Point mutations in a minibinder directed at a blue copper domain protein

Target, a blue (type 1) copper domain-containing protein from Alphaproteobacteria: MVGEVKVDGGKRLKNLVVYLEPADAKTAAAVKHQRVTQKGRRFNPRISVIVAGGNVTYVNDEDQEIDHNVYSLSKTRKFDIGLASKGSKHTVEFTKPGVVKYYCSVHKNMDGIVVVVPSPYFAVLDKPGEFKLDGVPAGAWRLSAAITHRRYKAKPVALSITGEQPASVELRISRKRRKR

Starting minibinder, 73 residues: QRYRLRLRIPKRGNRAFVNLWDAAARPERLLGQFVYEDGRLIKIQPKSPALAPLLEAMLPRAARVAATGKDED

Backbone model:
């Protein structure tokens, strides 16, 4: 299928993850493992995508004896791996779709993101625009996006895949209404 | 001083971390941390079990750092 992401007000969001969710609540089997390194007092890569039910292995890959941590307070996945020395490895499982921001408790400006998607049918967009999702099985789907900017959300679009190439589907992203 | 306490407050969330460093080591060595949530100590996390008594002894100093927002070097 093909589509285009448009953002209300022209906000230049980055690193959007467009994805399909089955209309019937079963998650397809998918990419189950990702590796994130801690090196140069950074998480590498800073943004990872994983399908729900998979895991991330965090590796302290520093060249010197520099300790790190990885923790998240996200309601999607709360965790804290403790203090991690050079060469240590820690695996965290992610069962719920959502955006999971994580941090090092030792070093400032050291953070990362795991985007947990409900199916293997996703694309990472550097900026809003056109996208293509290949190999999508016929059926009822819901198109949405994971957005790292906390103030923005996608309006999900119901669609059906029949094996024919449809007209471009628009996915609209808008600013969340302020809570009073 | 040999033992230094450095505050780490992330921009989001309700946690603060007070990290205990051994400044006699080269490079400086992390000995453990005190984890605060909503201004309350919720966890003392020594780098190793043998360091737990040292972190307990540092608790009054860690509490001052958490309360004042100022490192102790």
């Amino acid at each position: 299928m093909v589509g285009e992401v448009k953002v209300d007000g022209g906000k230049r969001l980055k690193n959007l993850v467009v994805y399909l969710e089955p209309a019937d609540a079963k998650t397809a089997a998918a990419v189950k493992h990702q590796r994130v390194t801690q090196k140069g007092r950074r998480f590498n890569p800073r943004i990872s995508v994983i399908v729900a039910g998979g895991n991330v292995t965090y590796v302290n890959d520093e060249d010197q004896e520099i300790d790190h941590n990885v923790y998240s307070l996200s309601k999607t996945r709360k965790f804290d791996i403790g203090l991690a020395s050079k060469g240590s490895k820690h695996t965290v499982e992610f069962t719920k779709p959502g955006v999971v921001k994580y941090y090092c408790s030792v070093h400032k400006n050291m953070d990362g993101i795991v985007v947990v998607v409900p199916s293997p049918y996703f694309a990472v967009l550097d900026k809003p625009g056109e996208f293509k999702l290949d190999g999508v099985p016929a059926g009822a789907w819901r198109l949405s996006a994971a957005i790292t900017h906390r103030r923005y959300k996608a309006k999900p679009v119901a669609l059906s895949i029949t094996g024919e190439q449809p007209a471009s589907v628009e996915l609209r992203i808008s600013r969340k209404r302020r809570k009073r | 001083q040999r033992y230094r306490l450095r505050l780490r407050i992330p921009k989001r969330g309700n946690r603060a971390f007070v990290n205990l460093w051994d400044a006699a080591a080269r490079p400086e060595r992390l000995l453990g941390q005190f984890v605060y949530e909503d201004g309350r100590l919720i966890k003392i996390q020594p780098k190793s079990p043998a360091l737990a008594p040292l972190l307990e002894a540092m608790l009054p100093r860690a509490a001052r750092v958490a309360a004042t927002g100022k490192d102790e070097d």

The site lay mainly on the target's loops, with hydrophobic side chains (Tyr71, Leu73, Leu83, Val106), acidic ones (Asp67, Asp80) and accessible backbone from Cys104 to His107. The starting binder met it chiefly with its strands. Binder Phe17 rested on target Tyr71 and Ser105, binder Asn19 hydrogen-bonded to the Ser105 backbone, and binder Trp21 covered Val106. All structures and outcomes were computed rather than measured, with each mutation judged by how a predictive model rated the interface. Each round altered the working design, meaning the best sequence up to that point.

In round 1, binder Lys47, a loop residue that formed a salt bridge with target Asp67, was mutated to His. The variant was predicted to bind worse and was dropped. His47 still lay against Asp67 and hydrogen-bonded to it and to target Ser85. Histidine is mostly uncharged at neutral pH, so these bonds probably did not make up for the lost charge pair.

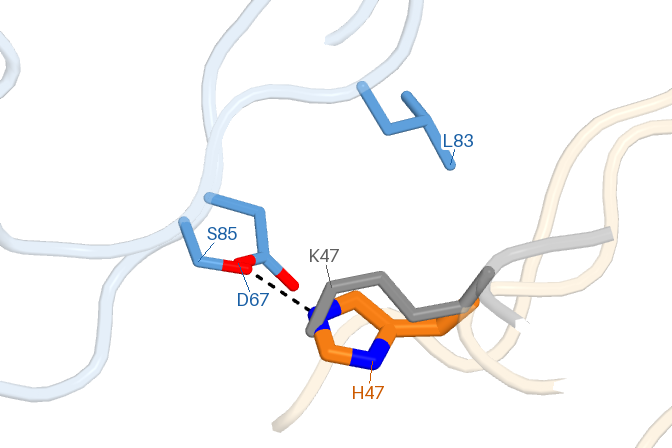
Binder Lys47 to His beside target Asp67, Leu83 and Ser85, with the old side chain in gray, the new one in orange and target residues in blue. Here and below, any dashes link polar atoms that lie close in one sampled model; the description keeps to bonds found in a majority of the models.

Round 2 changed Gln33 to Tyr on the binder's third strand, where the glutamine touched target Leu83 and hydrogen-bonded to Ser105. Predicted binding was far worse, and Gln33 stayed. The variant could not be placed reliably on the target, so its contacts were unknown. A rigid aromatic ring may have been unable to reproduce the hydrogen bond of the slimmer amide.

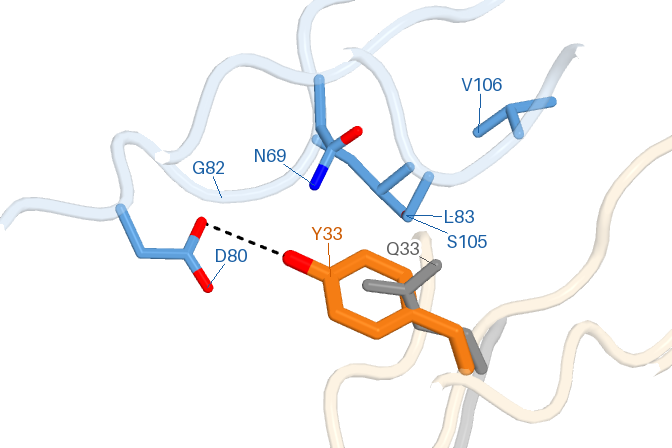
Binder Gln33 to Tyr, with target residues including Asp80, Leu83 and Ser105.

Binder Glu37, on the same strand, only grazed target Leu73 and became Ile in round 3. This design was predicted to bind worse and was set aside. Ile37 made no lasting contact, while binder Pro10 gained contact with target Tyr71 and binder Arg8 stopped resting on target His107. These shifts did not clearly explain the decline.

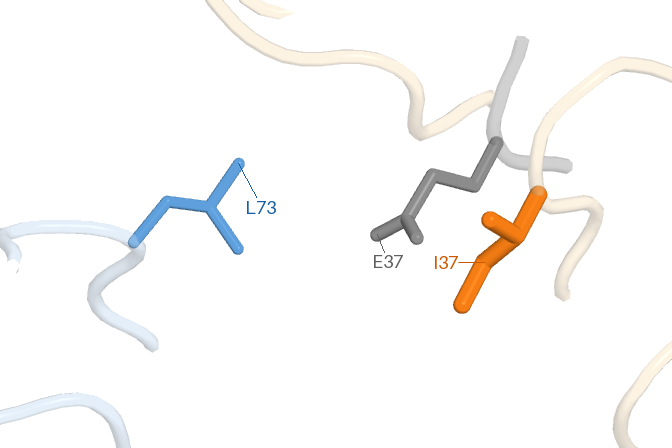
Binder Glu37 to Ile near target Leu73.

Round 4 took Leu30 to Asn, replacing a third-strand binder side chain that sat against target Asp67, Leu83 and Val106. The prediction was for worse binding, so the mutation was not kept. No dependable arrangement of the complex emerged. A small polar amide was presumably a poor partner for the hydrophobic surface of Leu83 and Val106.

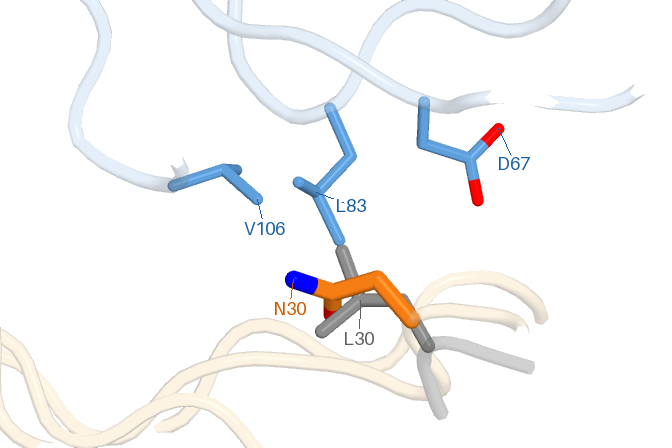
Binder Leu30 to Asn, with target Asp67, Leu83 and Val106.

The mutation in round 5 was Arg8 to Asp, on the binder's first strand. The arginine hydrogen-bonded to the backbone of target Cys104 and His107 and lay along Ser105, His107 and Lys108. Predicted binding was about the same, and Arg8 was retained. Asp8 touched only Ser105, but binder Pro10 met target Tyr71 and binder Glu37 paired with target Lys78. Either these gains offset the losses, or the arginine contributed less than its contacts suggested.

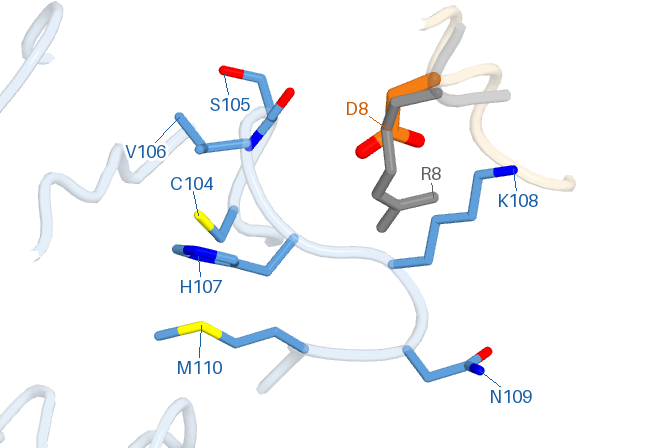
Binder Arg8 to Asp beside the target segment from Cys104 to Met110.

Round 6 changed binder Leu30 to Ile, at the position facing target Asp67, Leu83 and Val106. The variant was predicted to bind better and became the working design. Ile30 kept the same partners. Elsewhere, binder Arg29 gained contact with target Glu65 and a salt bridge to Asp67, and binder Gln45 hydrogen-bonded to target Asp80, although binder Arg8 lost its bond to Cys104. Unlike asparagine, isoleucine preserved the hydrophobic character, and its beta-branched shape, which suits strands, may have settled neighboring residues against the target.

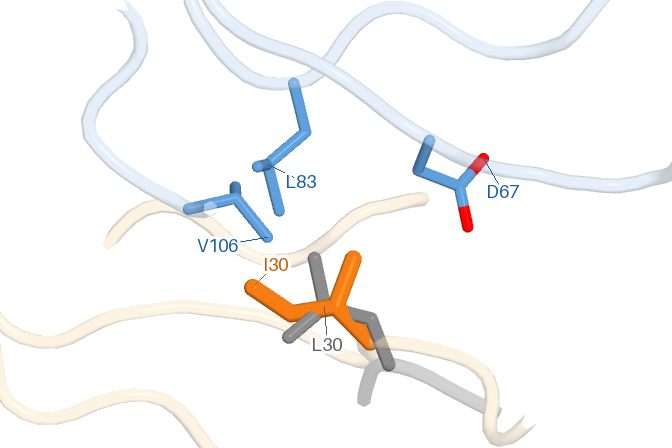
Binder Leu30 to Ile, with target Asp67, Leu83 and Val106.

In round 7, Gln33 to Tyr was tried in the binder now carrying Ile30, where the glutamine still contacted target Leu83 and Ser105. The result was predicted to bind far worse and was discarded. Tyr33 hydrogen-bonded to target Asp80 and lay on Gly82 and Leu83, but the Ser105 bond was gone. Among other shifts, binder Arg15 lost its salt bridge to Asp80, and binder Arg8 and Arg29 lost packing against target Val106 and Glu65, respectively. The larger ring apparently disturbed more than it added.

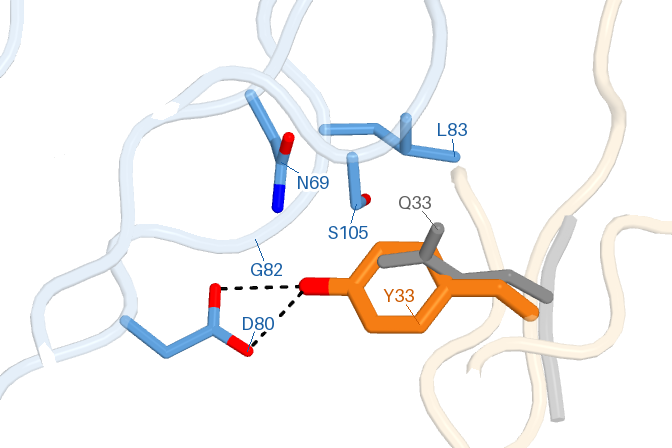
Binder Gln33 to Tyr, with target Asn69, Asp80, Gly82, Leu83 and Ser105.

Binder Pro27, in a loop that brushed target Gln64, Glu65 and Ile66, was mutated to Met in round 8. Far worse binding was predicted, and the proline stayed. The variant had no trustworthy placement. Since the original contacts were so light, the proline may have mattered mainly by restricting the shape of the loop.

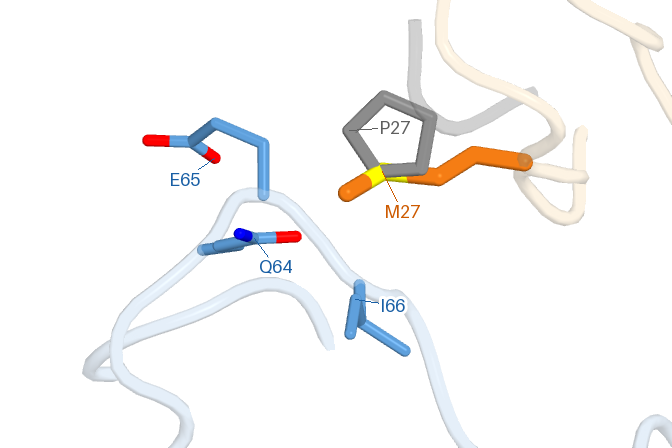
Binder Pro27 to Met, overlaid on the earlier design's pose, near target Gln64, Glu65 and Ile66.

Round 9 changed Arg29 to Tyr on the binder's third strand. The arginine lay against target Glu65, hydrogen-bonded to its backbone and formed a salt bridge with Asp67. The variant was predicted to bind worse and was not carried forward. Tyr29 found no stable partner, and binder Gln33 lost contact with target Leu83. This acidic patch probably favored a long, positively charged side chain over a neutral ring.

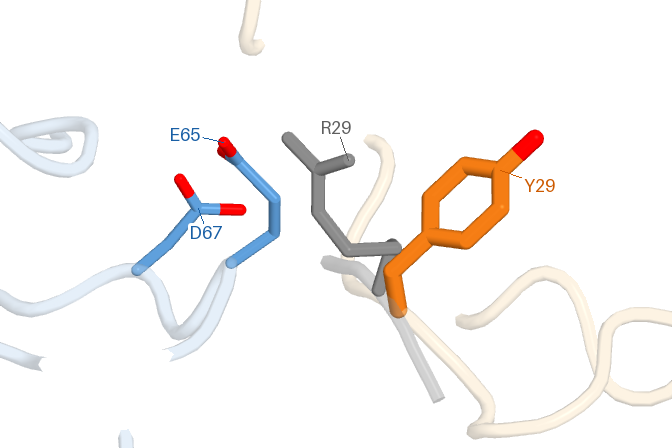
Binder Arg29 to Tyr, with target Glu65 and Asp67.

Round 10 returned to the binder loop skirting target Gln64 to Ile66, with Pro27 to Val. Predicted binding was far worse, leaving the working design unchanged, and the complex could not be modelled with confidence. That both long methionine and compact valine fared poorly suggested a need for proline's backbone constraint, which hydrophobicity could not replace.

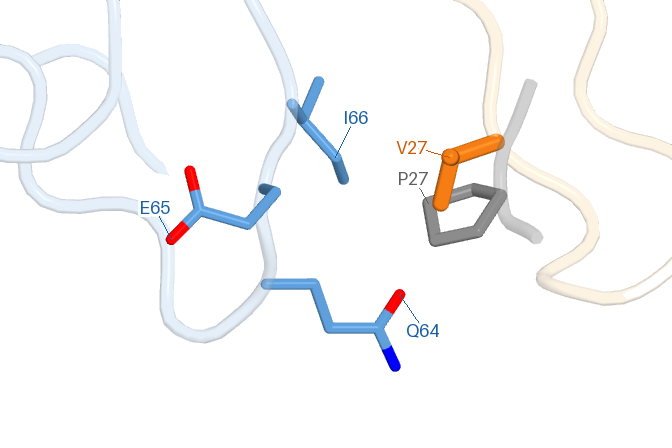
Binder Pro27 to Val, overlaid on the earlier design's pose, near target Gln64, Glu65 and Ile66.

In round 11, Gln45 on the binder's fourth strand, which hydrogen-bonded to target Asp80, became Arg. Better binding was predicted, and Arg45 joined Ile30 in the working design. The arginine formed a salt bridge with Asp80 and stretched over target Gly82 and Leu83. Binder Lys43 gave up its own bridge to Asp80, and binder Arg8 lost contact with target Val106. Combining charge pairing and packing in one side chain likely outweighed those losses.

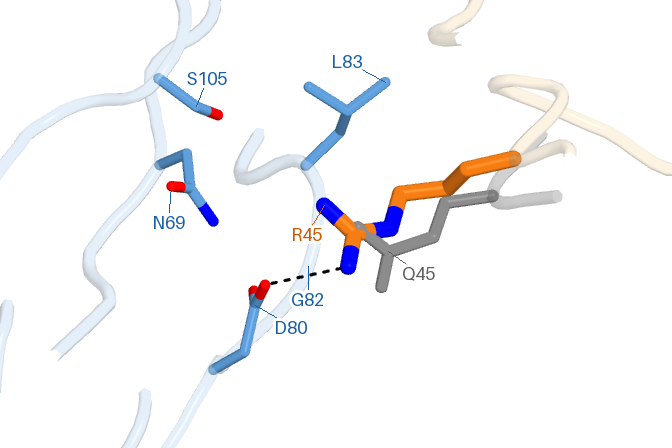
Binder Gln45 to Arg, with target residues including Asp80, Gly82 and Leu83.

Round 12 applied Arg29 to Tyr to this updated binder, in which the arginine still engaged target Glu65 and Asp67. This time the variant was predicted to bind far worse, and it was rejected. No reliable pose was available to explain the larger drop, but the new arginine at Asp80 evidently did not make Arg29 dispensable.

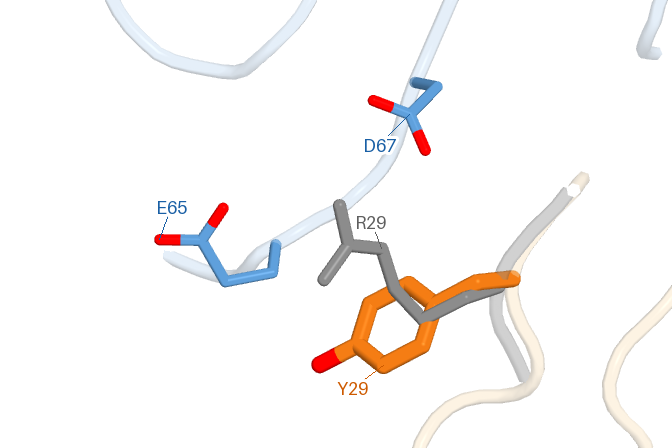
Binder Arg29 to Tyr, overlaid on the earlier design's pose, with target Glu65 and Asp67.

Binder Arg12, on the first strand, lay against the like-charged target Arg150 and was changed to Met in round 13. Predicted binding scarcely moved, and Arg12 remained. Met12 rested on target Lys101 and Tyr103, while binder Pro10 gained contact with target Tyr71 and Tyr103. The repulsion may have been weak to begin with, since removing it brought no clear benefit.

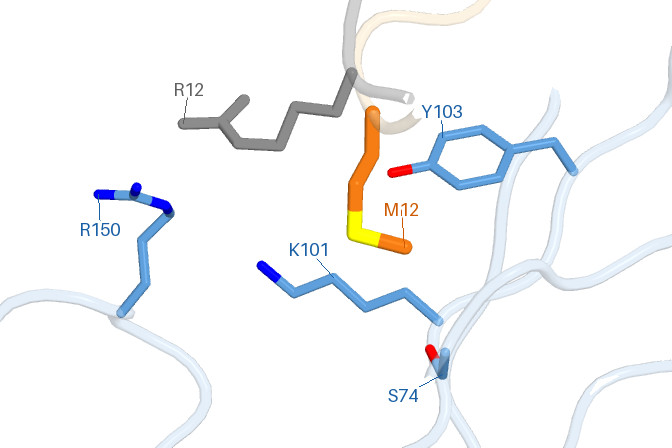
Binder Arg12 to Met, with target Ser74, Lys101, Tyr103 and Arg150.

Round 14 mutated Ile9 to Leu, at a first-strand binder position with no persistent target contact. The two designs were predicted to bind about equally, so Ile9 was kept. Leu9 just reached target Tyr71, and binder Arg45 lost contact with target Leu83. A conservative exchange at the margin of the interface probably had little to act on.

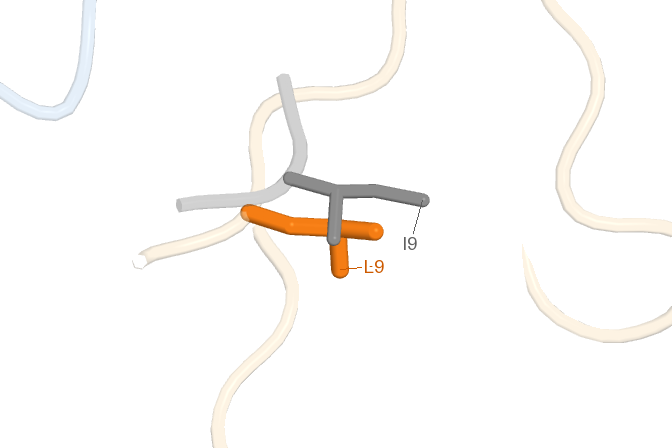
Binder Ile9 to Leu, with no target residue close enough to be drawn.

In round 15, the neighboring binder Pro10, which only skimmed target Tyr71, became Gln. The variant was predicted to bind better and was adopted as the working design. Gln10 hydrogen-bonded to the backbone of target Ser105, Val106 and His107 and lay against Ser105 and Lys108. Binder Arg12 now hydrogen-bonded to target Tyr71 and rested on it and Tyr103, while binder Arg8 and Ile30 lost contact with target Lys108 and Leu83, respectively. An amide that both donates and accepts hydrogen bonds likely suited this loop backbone, and removing proline from a strand may also have helped.

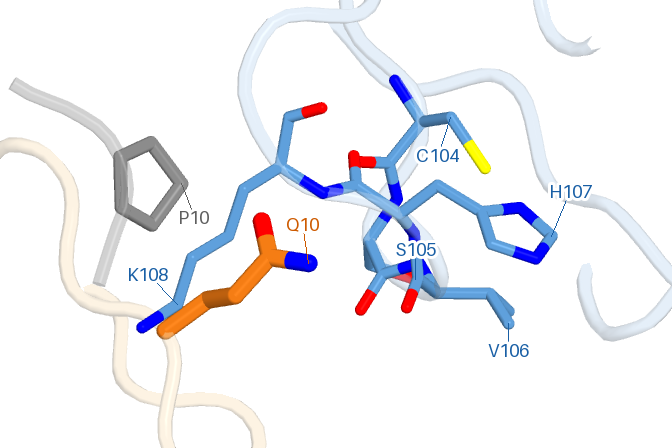
Binder Pro10 to Gln, with the old binder overlaid on the new pose, beside target Cys104 to Lys108.

Round 16 changed Phe17 to Tyr on the binder's second strand, where the ring lay on target Tyr71 and Ser105. Predicted binding was essentially unchanged, and Phe17 stayed. Tyr17 preserved those contacts and added a hydrogen bond to target Asp80. That bond may only have repaid the cost of stripping water from the hydroxyl.

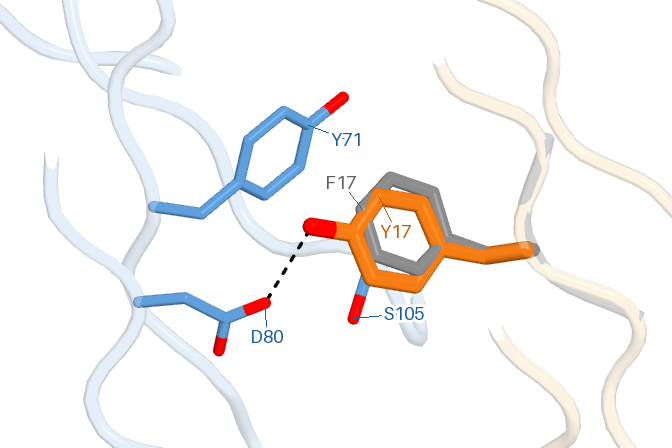
Binder Phe17 to Tyr, with target Tyr71, Asp80 and Ser105.

In round 17, binder Glu37, by then in a salt bridge with target Lys78, was mutated to Tyr. The variant was predicted to bind about as well and was not adopted. Tyr37 held no consistent contact. Binder Arg15 lost its bridge to target Asp80 but also its unfavorable proximity to Lys78, so the electrostatic changes may have partly cancelled.

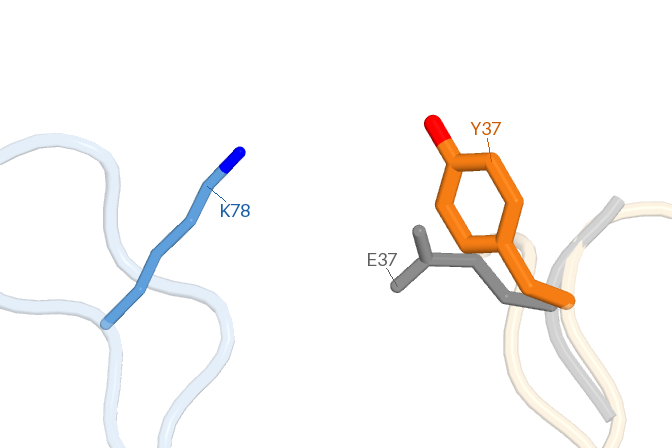
Binder Glu37 to Tyr near target Lys78.

The best design overall carried Leu30 to Ile, Gln45 to Arg and Pro10 to Gln. It was predicted to bind far better than the starting binder, and its interface was modelled with confidence.

Final sequence: QRYRLRLRIQKRGNRAFVNLWDAAARPERILGQFVYEDGRLIKIRPKSPALAPLLEAMLPRAARVAATGKDED

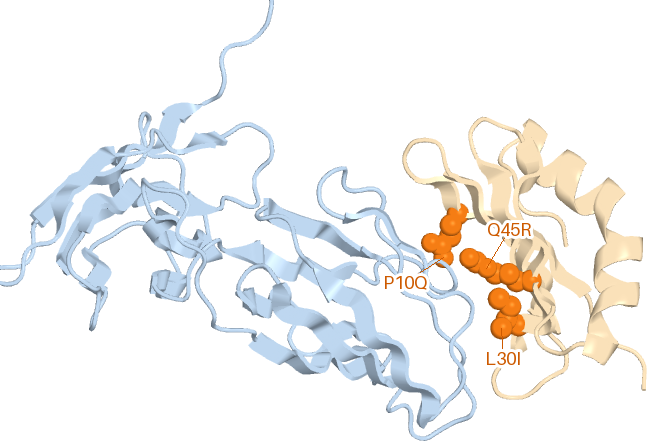
The whole final complex, with the target in pale blue, the binder in pale orange and the side chains that differ from the start as orange spheres.

Taken together, the predictions favored a binder that offered amides to the target loop around Ser105 and positive charges to the acidic residues nearby. Binder Gln10 and Asn19 bonded to that loop's backbone, and Gln33 to Ser105. Binder Arg45 and Arg15 paired with target Asp80, and binder Lys47 with target Asp67. Arginine was also preferred to tyrosine at binder position 29, although it was not among the final contacts. For packing, the predictions favored hydrophobic, beta-branched Ile30 against target Val106 and accepted either Phe or Tyr at binder position 17 against target Tyr71. Binder Trp21 also covered Val106, but like Arg15 and Asn19 it was never varied.

The predictions argued against replacing the binder's loop residue Pro27, placing a bulky ring at position 33, putting a small polar residue at 30, or giving up the positive charge at 29 or 47. Isoleucine was disfavored at 37, whereas tyrosine there made little difference in a later design, as did the mutations tried at 8, 9 and 12. An added hydrogen bond did not by itself ensure better predicted binding, as His47, Tyr33 and Tyr17 showed.